Biochemist: The target is a toxin from Bacteroidota.

Target sequence: MAKVILRQEAIDDLNDIWDYTFEKWSEKQADRYYLTLKFACMQIGENPELGKQYDGINSNLLGLRTGKHIIFYQQIAEDEIEIIRILHERMDLKNRIDE

Starting binder sequence: ERRYELTLDDESFALLRAAMKAGRGSIIRITLRFPFDEDSDGFTAIFDFKDEESEEAAVDAIERAARRRR

A model of the two together, with the target as the first chain:
């Protein structure tokens, strides 16, 4: 059993993504994309090595590209992953993660 | 701090979204637990809310979403 923890900022990112995709497409399409992101979180929990390292931003930061977004995460224990942010690939990733 | 747990799958994942939307700004964290040995779509979402009012709003939103899906 893998634990994947969404911190508040990542929760807000997911809500923003749904609102954006709903505005652009439809509720059904927004929900489908949201499910895709949920599935990616599951995959990260099962295999944290899926993402690539983003050492230039933070030590031990990994990112997995899913659709148009990158799921940034860190392994915080053997069976625990923390999702830090979910950011669009065209964003200024360093500034958004550093705040 | 209030804890609320949902058991979900790919058919009911919209309930997770409904809870996250209703509790925006009041959810401290969400912990997702996935089974190890299966590619099952079942999972558990554990919400930690700041207060009881936020939890009640999330539960109300979940119930509304469940009725709409049926």
């Amino acid at each position: 059993m893998a634990k994947v923890i969404l911190r508040q900022e990542a929760i807000d990112d997911l809500n923003d993504i749904w609102d954006y995709t709903f505005e652009k497409w439809s509720e059904k399409q927004a929900d489908r994309y949201y499910l895709t992101l949920k599935f990616a979180c599951m995959q990260i929990g099962e295999n944290p090595e899926l993402g690539k390292q983003y050492d230039g931003i933070n030590s031990n930061l990994l990112g997995l590209r899913t659709g148009k977004h990158i799921i940034f995460y860190q392994q915080i224990a053997e069976d625990e992953i923390e999702i830090i942010r979910i950011l669009h690939e065209r964003m200024d990733l360093k500034n958004r993660i550093d705040e | 701090e209030r804890r609320y747990e949902l058991t979900l799958d790919d058919e009911s994942f919209a309930l997770l979204r409904a809870a996250m939307k209703a509790g925006r700004g009041s959810i401290i964290r969400i912990t997702l637990r996935f089974p190890f040995d299966e590619d099952s779509d079942g999972f558990t979402a554990i919400f930690d809310f700041k207060d009881e009012e936020s939890e009640e709003a999330a539960v109300d939103a979940i119930e509304r979403a469940a009725r709409r899906r049926r």

Structural biologist: All structures and binding effects here are predicted, not measured.

Biochemist: The first trial changes the binder from R to H at position 17 and F to E at position 36. Is binding tighter or looser?

Structural biologist: Neither; predicted affinity is about the same, so the starting binder remains the parent sequence, the best design so far. In its first helix, R17 lies against target W18 and forms salt bridges with E27 and D31. Histidine keeps W18 and trades the bridges for packing against target Y34. In a loop, binder F36 rests on target M1 and A2, whereas glutamate only grazes M1.

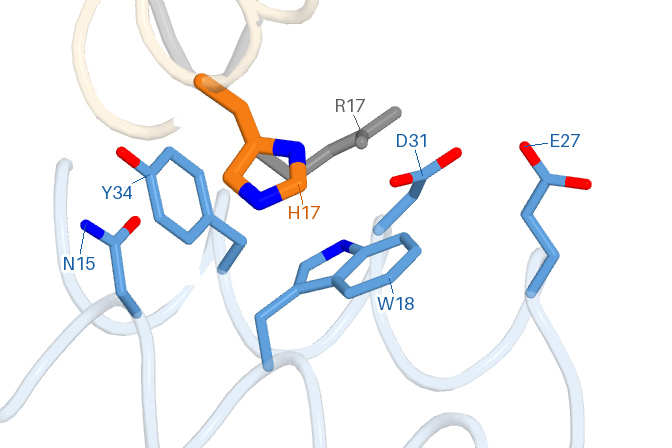
R to H at position 17, with the old side chain gray, the new one orange, and target N15, W18, E27, D31 and Y34 blue. Throughout, dashed lines are the polar contacts of just the one model drawn; a bond that most other predictions lack is treated as absent in the text.

Biochemist: Is binding lower or higher after G to A at position 23?

Structural biologist: Essentially the same, as predicted. Neither residue makes steady contact with the target from this helical position, and glycine stays.

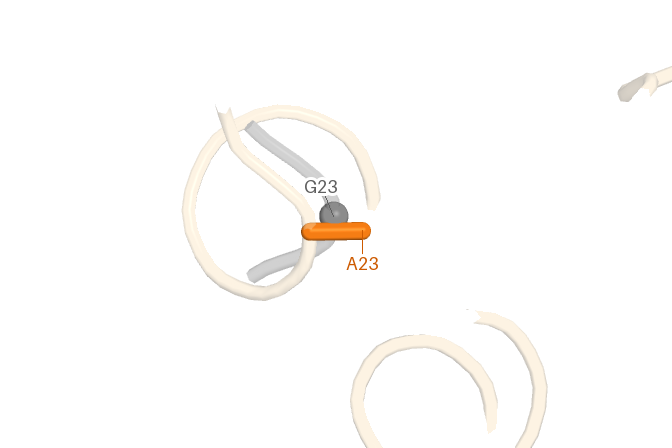
G to A at position 23, with no target residue near enough to draw.

Biochemist: Would you expect I to K at position 27 and R to Y at position 29 to loosen the hold?

Structural biologist: Yes, the predicted hold is far weaker, so both are dropped. Binder I27, in a loop, sits against target I11, and R29, on the second strand, against target I5. The variant cannot be placed reliably, so its contacts are unknown. A charge beside hydrophobic I11 may be unfavorable, but either mutation could be responsible.

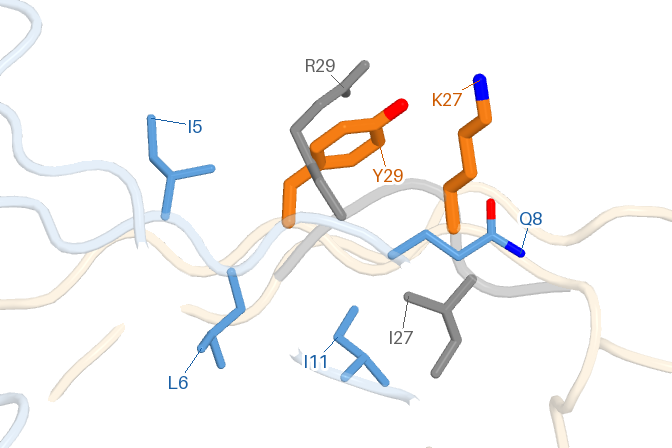
I to K at position 27 and R to Y at position 29, overlaid on the parent's pose beside target I5, L6, Q8 and I11.

Biochemist: True or false: E to D at position 38 costs some binding.

Structural biologist: False; predicted binding is retained. Neither acidic side chain steadily engages the target from this loop, and the parent sequence stands.

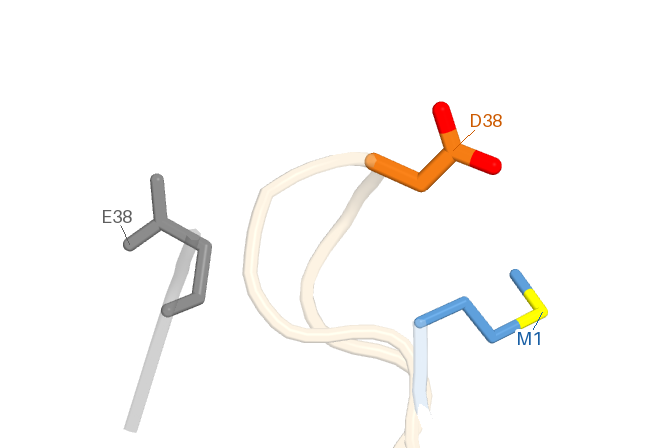
E to D at position 38 near target M1, with the old binder overlaid on the new pose.

Biochemist: I'm considering ordering M to V at position 20. Does it bind better or worse?

Structural biologist: About the same in the predictions, so methionine stays. From the first helix, M20 packs against target I11, L14 and Y34, with a backbone hydrogen bond to N15. The shorter valine only brushes I11 and N15, suggesting that methionine's reach is dispensable.

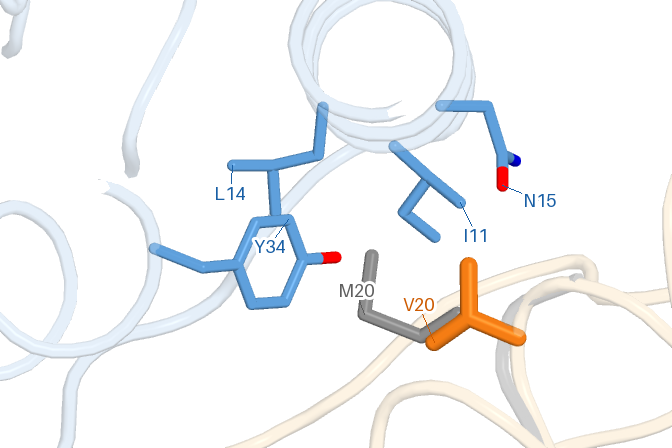
M to V at position 20, with target I11, L14, N15 and Y34.

Biochemist: Does combining R to H at position 17, M to I at position 20 and F to E at position 36 leave binding intact?

Structural biologist: Yes, and predicted binding improves, making this the parent sequence. Binder H17 again exchanges salt bridges for target Y34 while keeping W18, and E36 hardly reaches target M1. I20 packs against target I11 and N15, giving up L14 and Y34. Binder F34 gains target M1 but loses its backbone hydrogen bond to A2. The other two mutations were neutral together, so isoleucine appears to make the difference in this background, though the contacts don't show why.

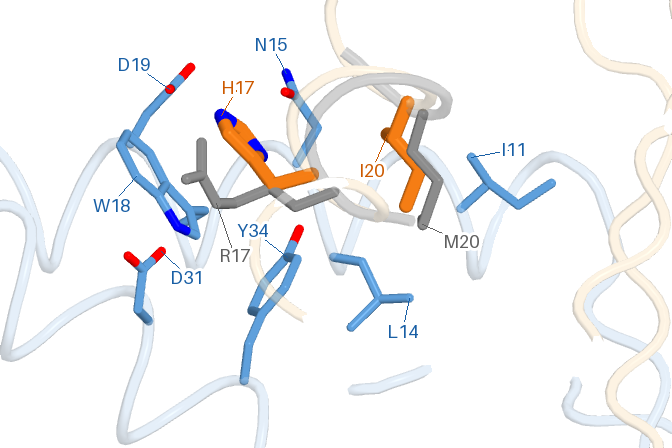
M to I at position 20 and R to H at position 17, with target residues including I11, N15, W18 and Y34.

Biochemist: Is the binder tighter or looser with K to R at position 21, T to F at position 31 and R to K at position 33?

Structural biologist: Far looser, by prediction, and none is kept. Either residue at helical position 21 forms a salt bridge with target D19. On the second strand, F31 meets target K3 and I5 as threonine does, while K33 loses most of arginine's packing against target K3. These modest changes don't explain so large a drop.

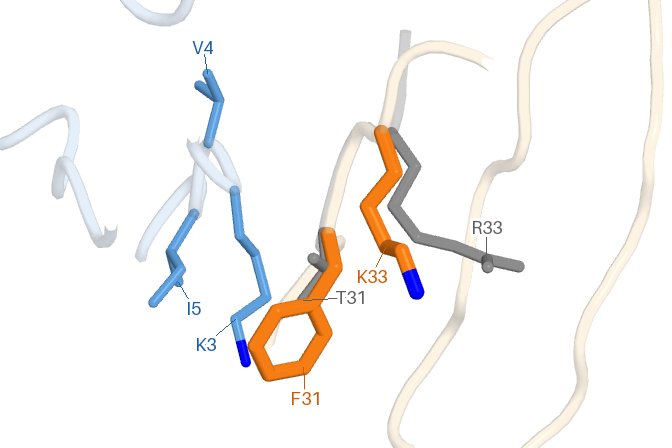
T to F at position 31 and R to K at position 33, with target K3, V4 and I5.

Biochemist: Is binding lower or higher after L to F at position 16?

Structural biologist: Predicted binding is higher, and F16 joins the parent sequence. Leucine makes no steady target contact from the first helix, but the larger phenylalanine reaches target Y34, so aromatic packing plausibly helps. Elsewhere, binder R24 gains a salt bridge with target D19 and binder L32 packs against target V4, while binder I20 and T31 lose some packing.

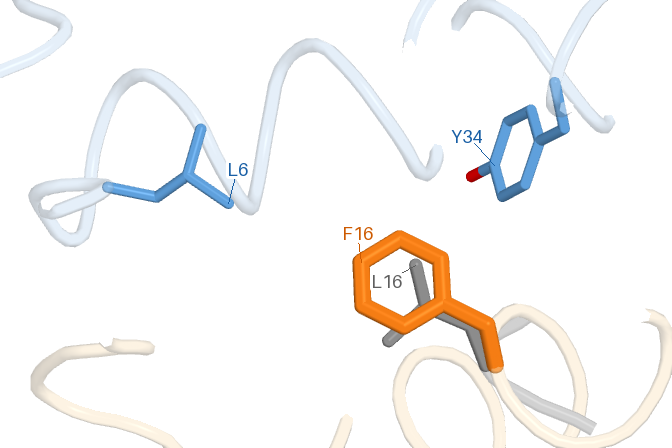
L to F at position 16, with target L6 and Y34.

Biochemist: Would R to L at position 24 and I to M at position 27 loosen the hold?

Structural biologist: No, the modelled hold is about the same, and the parent sequence stands. Loop residue L24 keeps arginine's packing against target N15 but loses its salt bridges with D16 and D19. Binder K21 picks up target D19 and N15, perhaps compensating. M27 preserves isoleucine's hydrophobic contact with target I11.

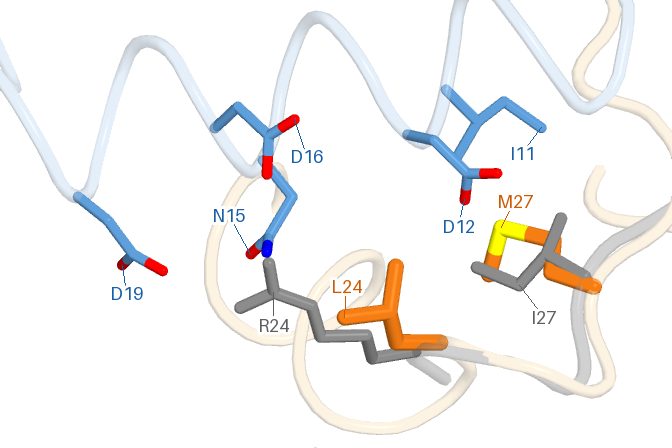
R to L at position 24 and I to M at position 27, with target I11, D12, N15, D16 and D19.

Biochemist: True or false: D to Y at position 10 with T to D at position 31 costs binding.

Structural biologist: True; the predicted loss is large, and both are discarded. Loop residue D10 only skims target K38 in this parent, while tyrosine packs against target L35. Binder D31 keeps threonine's contact with target K3 and adds a salt bridge to it. Those gains don't explain the loss. Aspartate's poor fit to strands might contribute, but the mutations aren't separated.

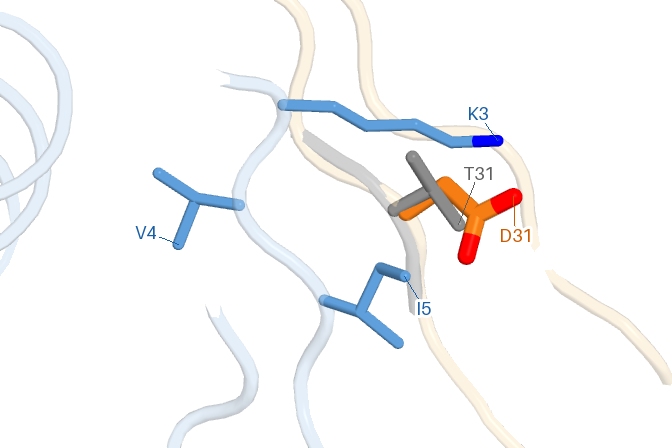
T to D at position 31, with target K3, V4 and I5.

Biochemist: Suppose I order F to I at position 13 with K to N at position 21. Better or worse?

Structural biologist: Better; computed binding improves, and both enter the parent sequence. In the first helix, F13 lies against target Y34, L35 and K38, whereas isoleucine meets D31, Y34 and L35. Position 21 just grazes target N15 either way. The smaller hydrophobic side chain may fit the target's helix better, but neither mutation can take sole credit.

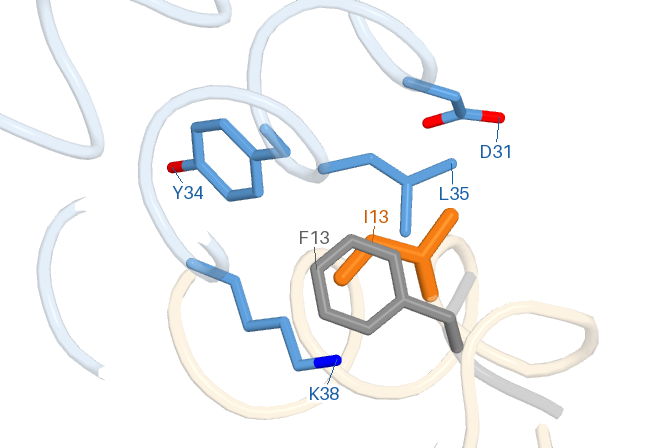
F to I at position 13, with target D31, Y34, L35 and K38.

Biochemist: Do I to V at position 30 and F to A at position 43 leave binding intact?

Structural biologist: No, they impair predicted binding and aren't kept. Like isoleucine, V30 hydrogen-bonds backbone to backbone with target L6 and packs against L6 and I11. On the third strand, F43 rests against target K38, which alanine scarcely reaches. Both mutations remove hydrophobic bulk, which may weaken packing at the interface or within the binder.

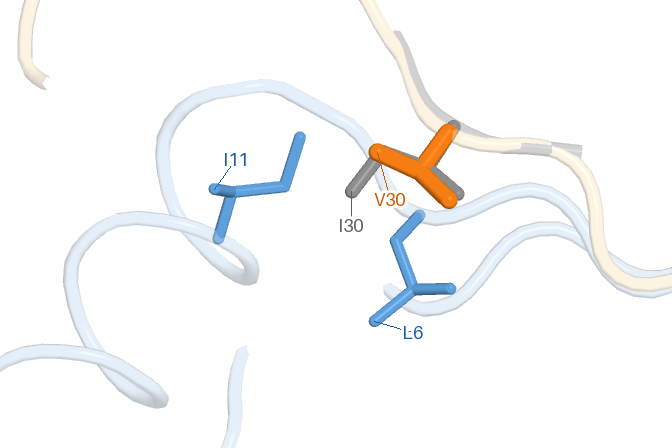
I to V at position 30, with target L6 and I11.

Biochemist: Tighter or looser with A to R at position 14 and F to Q at position 43?

Structural biologist: Much looser, as modelled, so the parent sequence stays. Helical A14 lightly touches target D31, and binder F43 lies along target K38. The variant has no trustworthy placement from which to read contacts. Both trials replacing F43 fare worse, hinting that its ring matters, though each carries another mutation.

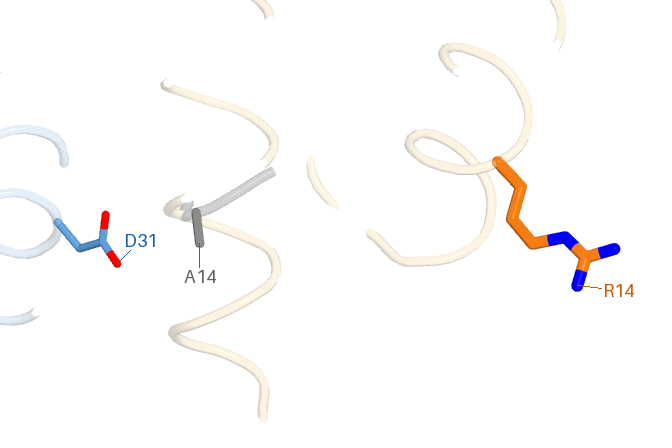
A to R at position 14, overlaid on the parent's pose beside target D31.

Biochemist: Is binding lower or higher after N to T at position 21 and E to F at position 36?

Structural biologist: Predicted binding is far lower, and neither is retained. Binder N21 and E36 make only glancing contact with target N15 and M1, respectively, and the variant's position on the target is uncertain. The contacts offer no explanation, particularly as the starting binder accommodates F36.

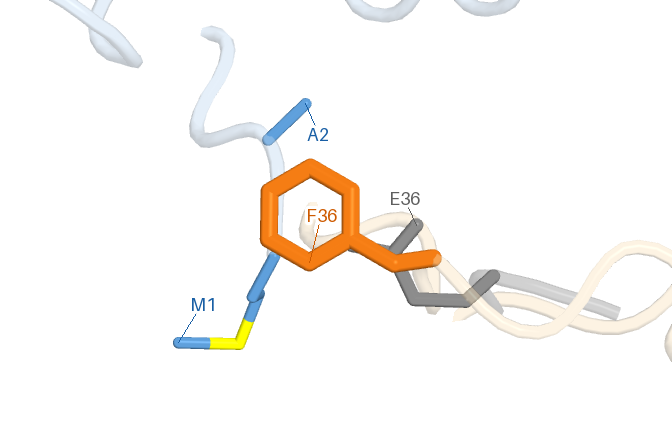
E to F at position 36, with target M1 and A2.

Biochemist: Would E to P at position 1, E to P at position 38 and S to D at position 40 loosen the hold?

Structural biologist: No, the expected hold is essentially unchanged, and the parent sequence stands. Binder E38 sits near the like charge of target E46, and proline removes that pairing without evident benefit. None of the new loop residues steadily contacts the target, nor does the old E1 or S40.

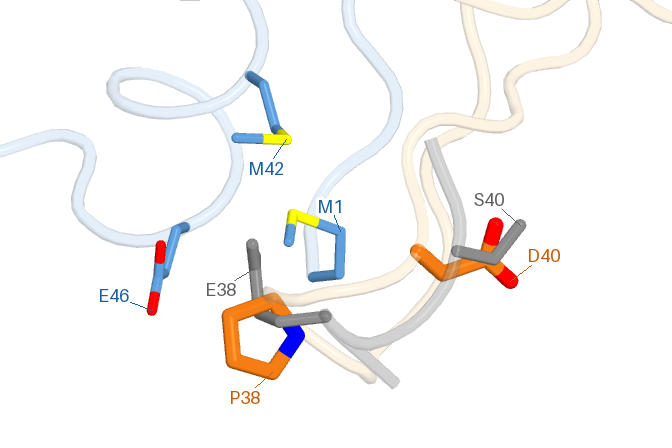
E to P at position 38 and S to D at position 40, with target M1, M42 and E46.

Biochemist: True or false: R to V at position 33 with D to M at position 41 costs binding.

Structural biologist: True; predicted binding falls sharply, so both are dropped. Binder R33 packs against target K3, while valine meets M1 instead. Loop residue D41 brushes target K38, and methionine has no steady contact. Binder F34 regains its backbone hydrogen bond to target A2, but binder D10 loses target L35 and K38, and binder I13 loses target Y34. That reduced grip on the target's helix may account for the fall.

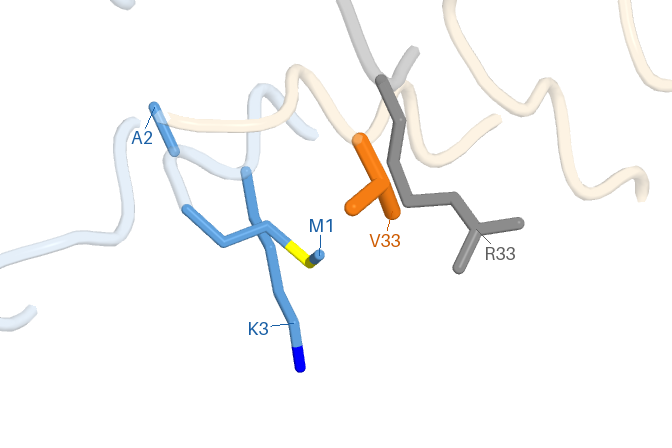
R to V at position 33, with target M1, A2 and K3.

Biochemist: Which design is best overall?

Structural biologist: The one carrying I13, F16, H17, I20, N21 and E36. It is predicted to bind far better than the start, with a confidently modelled interface.

Final sequence: ERRYELTLDDESIALFHAAINAGRGSIIRITLRFPEDEDSDGFTAIFDFKDEESEEAAVDAIERAARRRR

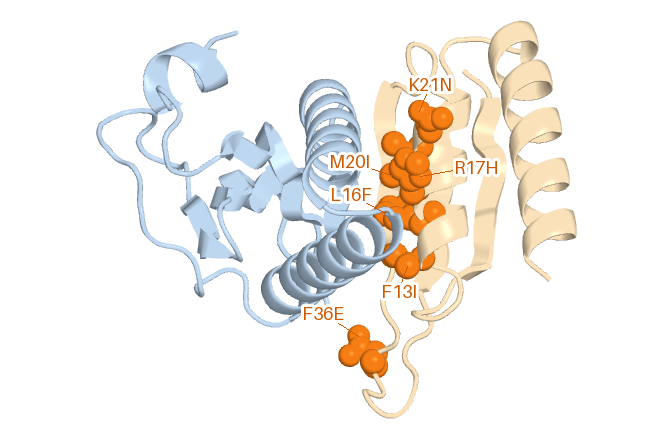
The final complex, with the target pale blue, the binder pale orange and side chains that differ from the start as orange spheres.

Biochemist: What does this target want from a binder?

Structural biologist: The predictions favor a strand that pairs with the target's own, with hydrophobic binder I30 and L32 making backbone hydrogen bonds to target L6 and V4. Alongside, binder R29 packs against target I5, and binder T31 and R33 against target K3. Nearby, they favor a hydrophobic residue at position 27 for target I11, aromatic F34 among target M1, V4, K38, C41 and M42, and aromatic F43 against target K38.

Against the target's helices, the favored binder places acidic D10 by target K38, hydrophobic I13 on target Y34 and L35, and H17's ring on target W18 and Y34. Binder R24 pairs with target D19 but seems replaceable. F16 and, in its background, I20 improve predicted binding when introduced, although neither is a steady contact in the final model.

The predictions argue against combinations that put a charge at position 27, remove the ring at 43, or replace R29, T31 or R33, though individual blame is uncertain. They also caution against judging by contacts alone: an added salt bridge can accompany a large loss, as can changing the lightly engaged N21 and E36 together.